Side-chain swaps in a nanobody designed against arsenate reductase

The target was arsenate reductase from Actinomycetes.

Target sequence: MSTSWVPDACTLPTAEQPLRVAEFDRLFARTLRSVRRTGPTAIELELGLDARPELDDLIARETSCCSFFAFTVTSAGSGLRLGVTVPAAQTAVLDAFAERLPR

Starting nanobody, numbered sequentially rather than by an antibody scheme: ELQLVESGGGLVQAGGSLTVSCAASGDISLSHYAGWSRQAPGKERELVAEIRYSGNTYYADTVKGRFTISRDNAKNTLYLQMNSLKPEDTAMYYCAADTEKNVGGRYAHWGQGTQVTVSG

Co-folded model of the target and the binder:
């Protein structure tokens, strides 16, 4: 992990900034099709297939540093399903994440 | 199966108040999105108010400060308190709820509606 690209600082996600990688907002604005909250600690997103390369990159960048978010990406027919989970202590951060998604 | 049944509509004078209710079979708090829309004759249905999984609310600009959406999980009921009513609030009011919300899309489950008529 230690190379010339090592981040300057590593902070945990918060309700004020649920994802540290800001490009997620732009990706979701372009590609998000639907949202389903499956429980207090879990949410499922459907994205367009064209999201896959950027999504994989953003997930890798977000999880490279002190994250409690778990991401699972699967292909489903003509789209992608993104599962997002947090530990039970972090449901407020998942709520904040869900509130930032496009309507 | 999920059923949504609205009630509480009626005739009210301008400046008055009215509460409409929506009784849901199933657990509306697990539906993740619940809201009220209205449709006046000859117009498209418009979203009036929405309550999200977190409890955060949204209101159309035309009703902000006058209408309040709330949810009672113990009674499995969604409410819309309407204050300072105006003739332009006259419409059929529909309850809706879903467990999955399509971006930019409509709710999949709707009630039959309750008529609110504001005179004066």
């Amino acid at each position: 992990m230690s190379t010339s690209w090592v981040p300057d600082a590593c902070t945990l996600p918060t309700a004020e900034q649920p994802l540290r990688v800001a490009e997620f907002d732009r990706l979701f604005a372009r590609t998000l099709r639907s949202v389903r909250r499956t429980g207090p600690t879990a949410i499922e997103l459907e994205l367009g297939l064209d999201a896959r390369p950027e999504l994989d990159d953003l997930i890798a960048r977000e999880t490279s540093c002190c994250s409690f978010f778990a991401f699972t990406v699967t292909s489903a027919g003509s789209g992608l399903r993104l599962g997002v989970t947090v530990p039970a202590a972090q449901t407020a951060v998942l709520d904040a994440f869900a509130e930032r998604l496009p309507r | 199966e999920l059923q949504l049944v609205e009630s509480g509509g009626g005739l009210v004078q301008a400046g008055g108040s009215l509460t409409v209710s929506c009784a849901a079979s199933g657990d509306i708090s697990l539906s993740h999105y619940a809201g009220w829309s209205r449709q006046a004759p000859g117009k498209e249905r418009e979203l009036v108010a929405e309550i999200r999984y977190s409890g955060n609310t949204y209101y159309a600009d035309t009703v902000k400060g006058r209408f309040t959406i709330s949810r009672d999980n113990a009674k499995n009921t969604l409410y819309l308190q309407m204050n300072s009513l105006k003739p332009e609030d006259t419409a059929m009011y529909y309850c809706a709820a879903d467990t999955e919300k399509n971006v930019g899309g409509r709710y999949a489950h709707w009630g039959q509606g309750t008529q609110v008529t504001v005179s004066g």

All structures and effects on binding described here come from computation, not from experiment.

1. Swapping the nanobody's glycine 105 to arginine, in CDR3, left predicted binding about unchanged. The model could not place the nanobody reliably on the target with either residue, so there were no contacts to compare. The starting design remained the baseline.

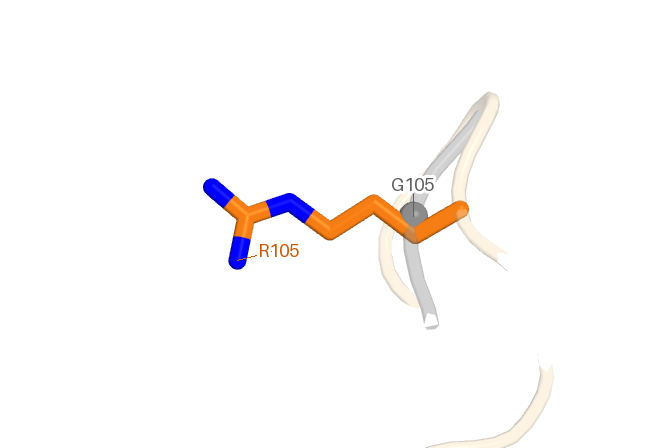
Glycine 105 to arginine, with the old residue gray and the new one orange; target residues are blue in close-ups, though none is near enough to appear here. Only one of the repeated predictions is pictured each time, with dashes for its possible hydrogen bonds; the text goes by what most predictions agree on, which may be fewer bonds.

2. Glutamate 100 to isoleucine, also in CDR3, scored level with the baseline. Ile100 lay against the target's Arg36, whereas the starting design had no dependable placement. That contact brought no clear gain in this background, and the swap was not kept.

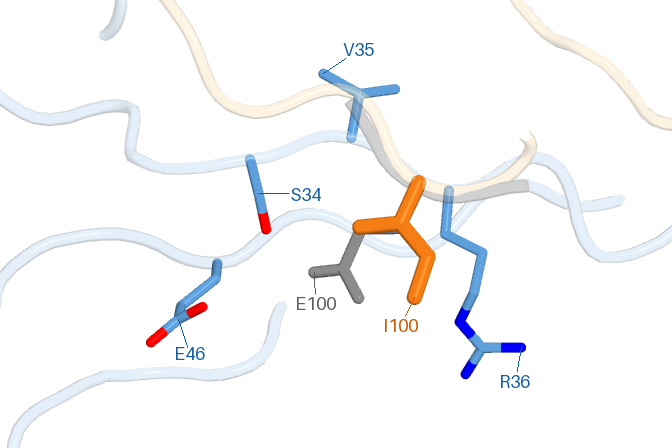
Glutamate 100 to isoleucine, with target residues Ser34, Val35, Arg36 and Glu46.

3. This step paired serine 31 to valine in CDR1 with glycine 105 to arginine, and predicted binding was reduced. Since Arg105 alone had been harmless, the cost probably came from Val31 or from the combination. The binding geometry was too uncertain to say why, and both swaps were dropped.

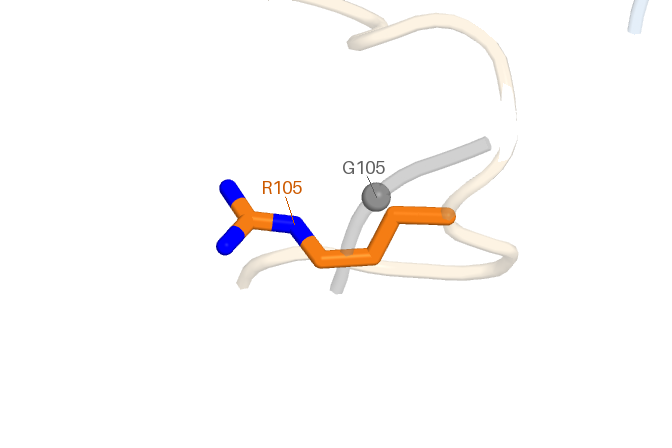
Glycine 105 to arginine, with no target residue close enough to draw.

4. Tyrosine 58 to leucine, in CDR2, was predicted to be harmless but no help. Trading the aromatic ring for a smaller aliphatic side chain still left the nanobody without a well-defined position on the target, and the baseline stood.

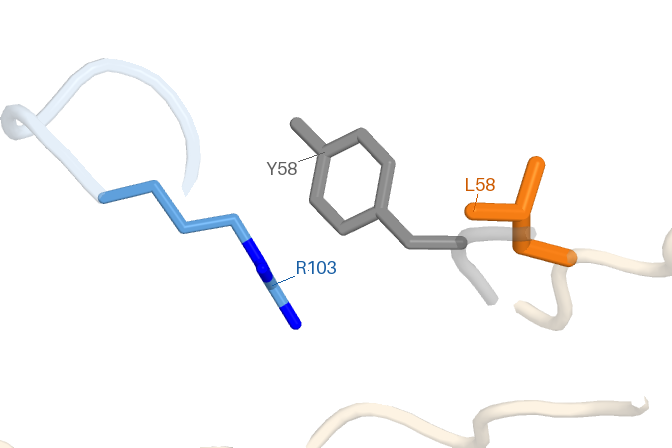
Tyrosine 58 to leucine, shown with the target's Arg103.

5. Changing tyrosine 58 to glutamate made no real difference to predicted binding either. The complex remained uncertain, and the model showed no preference among an aromatic, an aliphatic and an acidic residue here. Tyr58 stayed.

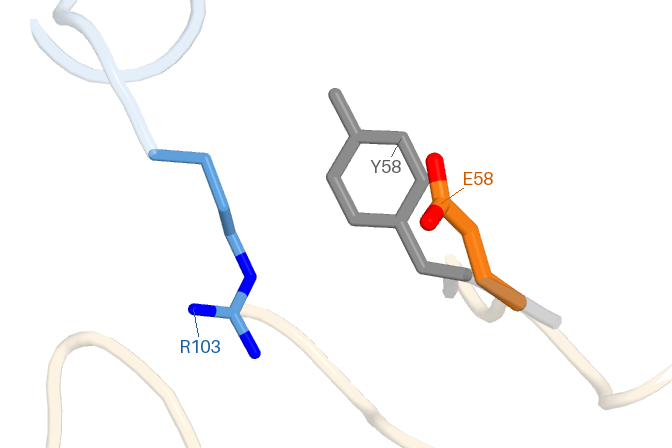
Tyrosine 58 to glutamate, shown with the target's Arg103.

6. With lysine 101 to isoleucine and valine 103 to methionine, both in CDR3, the nanobody was predicted to bind worse. The pair removed a positive charge and lengthened a hydrophobic side chain, but no trustworthy contacts showed whether either change was responsible. Neither was retained.

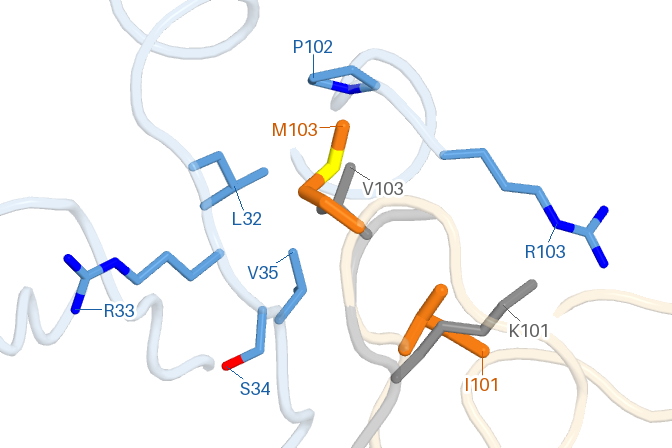
Lysine 101 to isoleucine and valine 103 to methionine, with target residues Leu32 to Val35, Pro102 and Arg103.

7. Serine 31 to valine, combined with arginine 106 to aspartate in CDR3, improved predicted binding. The nanobody now took up a defined position, yet neither new residue touched the target consistently, so direct contacts do not explain the gain. One possibility is that replacing a positive charge with a negative one suited a target surface bearing Arg33, Arg36, Arg37 and Arg103, although Asp106 was never tested alone. Both swaps entered the baseline.

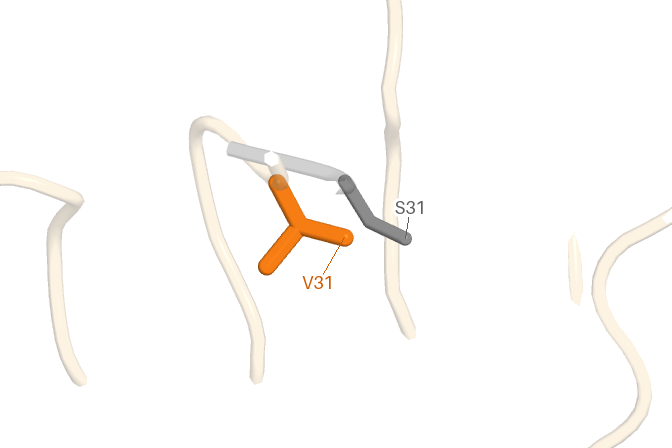
Serine 31 to valine, with no target residue near enough to be shown.

8. On the new baseline, glutamate 100 to isoleucine was predicted to be helpful. Glu100 had hydrogen bonded to the target's Ser34 and rested against Ser34 and Arg36, but it also sat near the target's negatively charged Glu46. Ile100 gave up the Ser34 contacts and kept the packing against Arg36. Relief from charge repulsion, with enough hydrocarbon left to cover the arginine side chain, plausibly outweighed the lost hydrogen bond. The swap was kept. It had made no clear difference in step 2, so its value depended on the surrounding sequence.

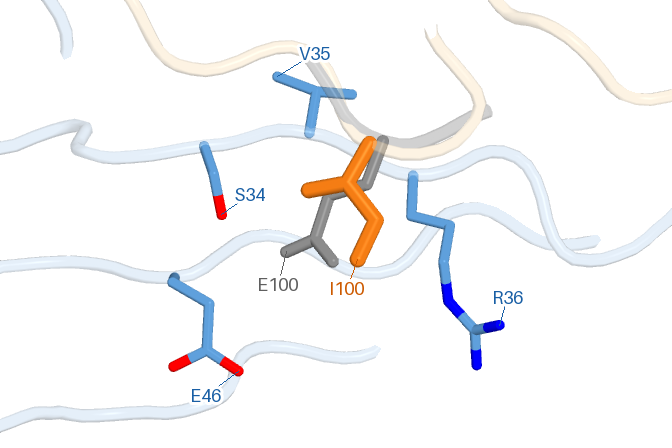
Glutamate 100 to isoleucine, beside the target's Ser34, Val35, Arg36 and Glu46.

9. Histidine 32 to tyrosine in CDR1, together with isoleucine 100 to tryptophan, scored far below the baseline. His32 had leaned on the target's Val35 and Ile100 on Arg36, neighbours in one strand. With the larger rings in place, the model lost any reliable arrangement of the complex. Crowding along that strand is a reasonable guess, though either swap could have caused it. Both were discarded.

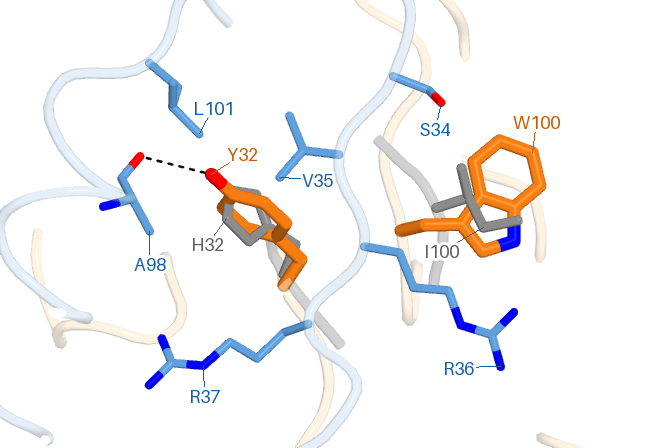
Histidine 32 to tyrosine and isoleucine 100 to tryptophan, with target residues Ser34 to Arg37, Ala98 and Leu101.

10. Leucine 30 to tyrosine in CDR1 and serine 54 to tyrosine in CDR2 made the nanobody much less likely to bind, by the model. Leu30 had only grazed the target's Arg37, Thr38 and Gly39. Ser54 had been more closely engaged, sitting against Asp95 and hydrogen bonding to Glu99 on a target helix. The variant could not be placed with confidence. Tyrosine carries its hydroxyl much farther from the backbone than serine does and may not have fitted there, but a cost from Tyr30 could not be excluded. The baseline was unchanged.

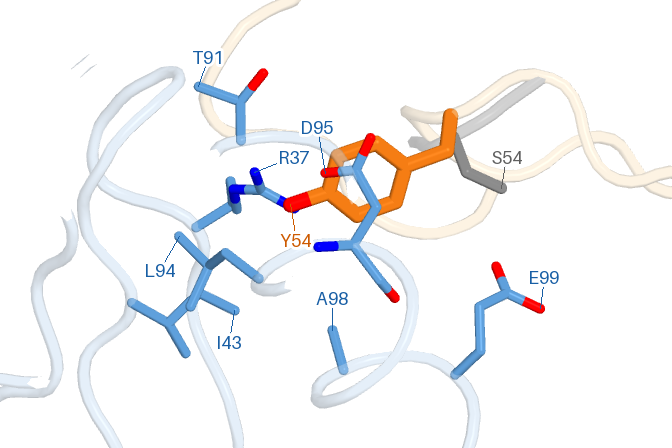
Serine 54 to tyrosine, overlaid on the earlier design's pose, with target residues including Arg37, Asp95, Ala98 and Glu99.

11. Swapping tyrosine 53 to arginine in CDR2 and lysine 101 to valine reduced predicted binding. Tyr53 had packed against the target's Arg37. Arg53 did so too and formed a salt bridge with the target's Asp95, but it put a positive charge beside Arg37. Val101 preserved the backbone hydrogen bond to the target's Val35, while losing both the packing and the charge repulsion that Lys101 had with the target's Arg103. Elsewhere, the nanobody's His32 gained contacts with the target's Arg36 and Arg37. The new repulsion or the lost packing may have outweighed these gains, and neither swap was carried forward.

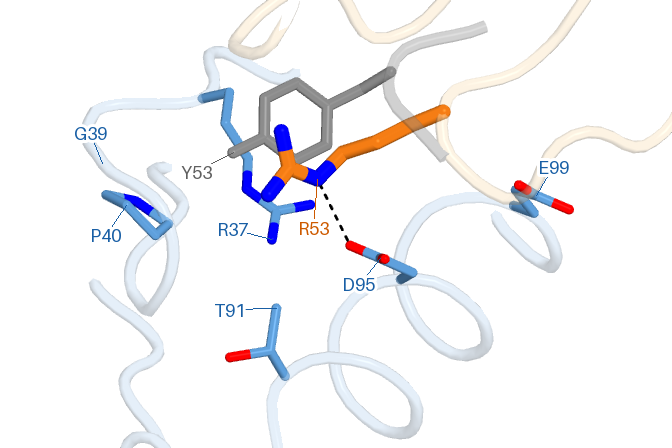
Tyrosine 53 to arginine, with target residues including Arg37, Asp95 and Glu99.

12. The variant with histidine 32 to glutamate and, in CDR2, asparagine 56 to tyrosine was predicted to bind better. Glu32 kept the contact with the target's Val35 and added packing and a salt bridge with Arg37. Tyr56 lay against the target's Glu99, which Asn56 had hardly reached. Meanwhile, the nanobody's Arg52 exchanged its salbridge with Glu99 for a hydrogen bond to the backbone of the target's Ala98 and was no longer close to the target's Arg103. The nanobody's Tyr33 also lost its contact with that arginine. Charge pairing at Arg37 is an appealing explanation, although the swaps were not separated. Both joined the baseline.

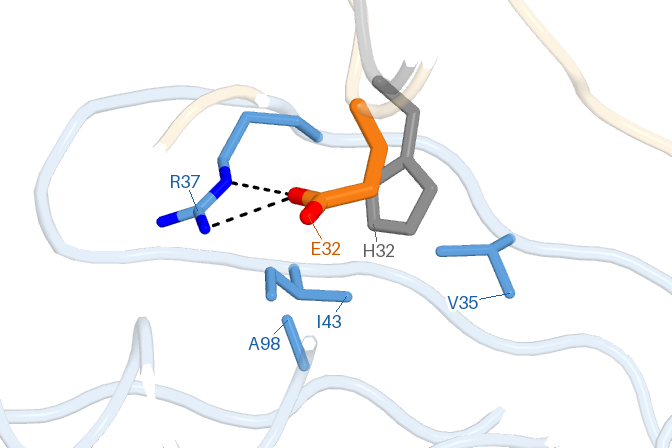
Histidine 32 to glutamate, with the target's Val35, Arg37, Ile43 and Ala98.

13. Isoleucine 100 to glycine was predicted to be very harmful. Where Ile100 had packed against the target's Arg36, Gly100 merely brushed Val35 and Arg36. A new backbone hydrogen bond between the nanobody's Thr99 and the target's Arg37 did not compensate. Read alongside step 8, this suggested that position 100 needed some nonpolar bulk, and that simply being uncharged was not enough. Glycine may also have loosened the loop. Ile100 stayed.

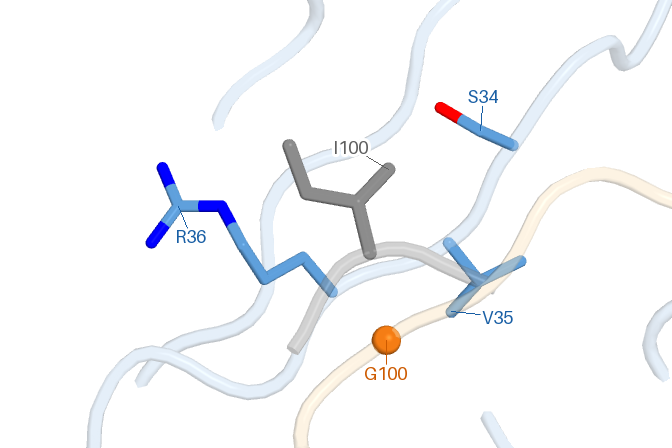
Isoleucine 100 to glycine, with target residues Ser34, Val35 and Arg36.

14. Glycine 105 to arginine, made on the current baseline, scored above it. Like the glycine, Arg105 made only glancing contact with the target's Arg103, but the nanobody's Tyr33 and Lys101 now both packed against that residue. The benefit was therefore probably indirect, perhaps through the shape of CDR3. It may have required an established interface, which would fit its failure to help in steps 1 and 3. Arg105 was carried forward.

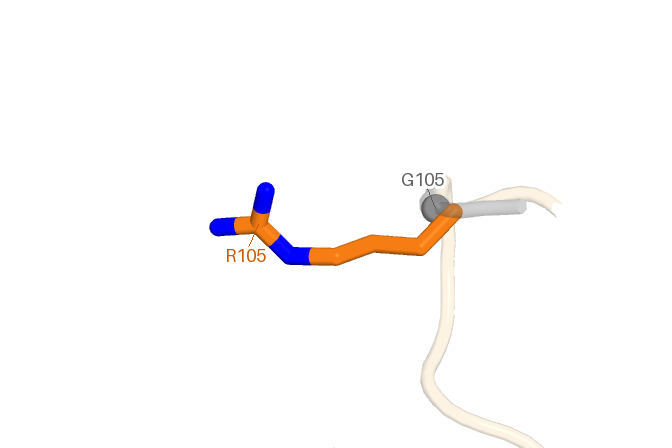
Glycine 105 to arginine, with no target residue within drawing distance.

15. Changing tyrosine 56 to asparagine along with asparagine 102 to valine in CDR3 left predicted binding essentially where it was. Tyr56 by now touched the target's Glu99 only lightly, while Asn56 packed against it and formed a hydrogen bond. Position 102 skimmed the target's Arg33 and Ser34 with either side chain. Unless the two swaps offset each other, both positions were tolerant, which hints that Glu32 mattered more than Tyr56 in step 12. The baseline was retained.

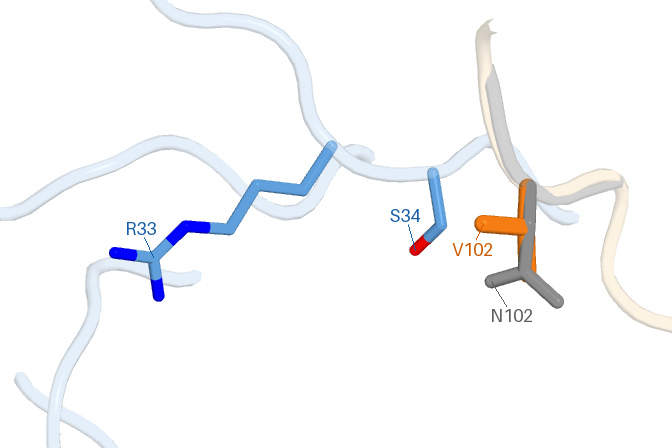
Asparagine 102 to valine, with the target's Arg33 and Ser34.

16. Serine 54 to glycine, combined with glycine 104 to tyrosine in CDR3, sharply reduced predicted binding. Ser54 had contacted the target's Asp95 and hydrogen bonded to Glu99, and Gly104 had made a backbone-to-backbone hydrogen bond with the target's Arg103. After the swaps, the model found no convincing placement. Glycine at 54 lacks the serine hydroxyl, and tyrosine at 104 may have disturbed a tight backbone approach. Either could account for the loss, and both were rejected.

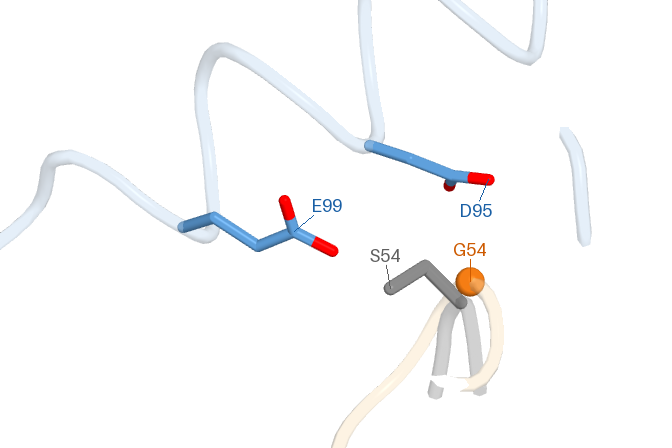
Serine 54 to glycine, overlaid on the earlier design's pose, with the target's Asp95 and Glu99.

The best design in the series was the one from step 14, which differed from the start in having Val31, Glu32, Tyr56, Ile100, Arg105 and Asp106. It was predicted to bind far better than the starting nanobody, with a confidently modelled interface.

Final sequence: ELQLVESGGGLVQAGGSLTVSCAASGDISLVEYAGWSRQAPGKERELVAEIRYSGYTYYADTVKGRFTISRDNAKNTLYLQMNSLKPEDTAMYYCAADTIKNVGRDYAHWGQGTQVTVSG

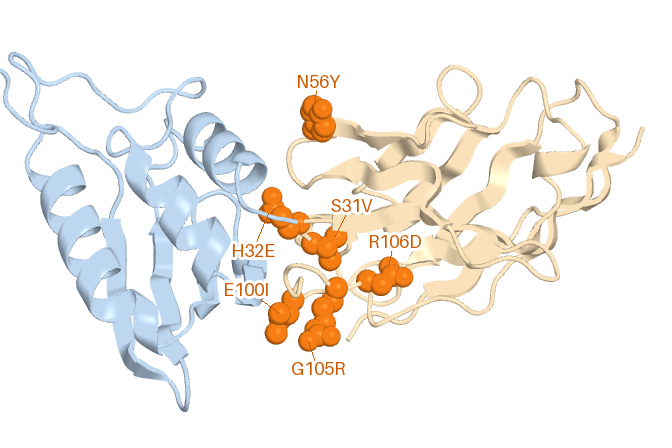
The whole final complex, with the target pale blue, the nanobody pale orange and the side chains that differ from the start as orange spheres.

Against this target, the predictions favored a binder that engages the strand from Arg33 to Arg37, the helix bearing Asp95 and Glu99, and the terminal Arg103. Along the strand, that meant an acidic residue at nanobody position 32 to pair with Arg37, tyrosine at 53 against Arg37 and Asp95, and a medium-sized hydrophobic residue at 100 against Arg36. At the helix, the best design used a small hydroxyl side chain at 54 to hydrogen bond with Glu99, and its Arg52 reached the backbone of Ala98. The target's Arg103 was held by a salt bridge from the nanobody's Glu50 and by packing from Tyr33 and Lys101. In CDR3, Lys101, Val103 and Gly104 made backbone hydrogen bonds to the target's Val35, Arg33 and Arg103, respectively. Arg105 and the pair of Val31 and Asp106 were also favored in the nanobody, despite little direct contact.

The predictions argued against glycine at 100 and, once the interface was defined, against glutamate there. On the weaker evidence of paired swaps, they also disfavored larger aromatic residues at nanobody positions 30, 32, 54, 100 and 104, a positive charge at 53, loss of the hydroxyl at 54, and hydrophobic replacements for Lys101.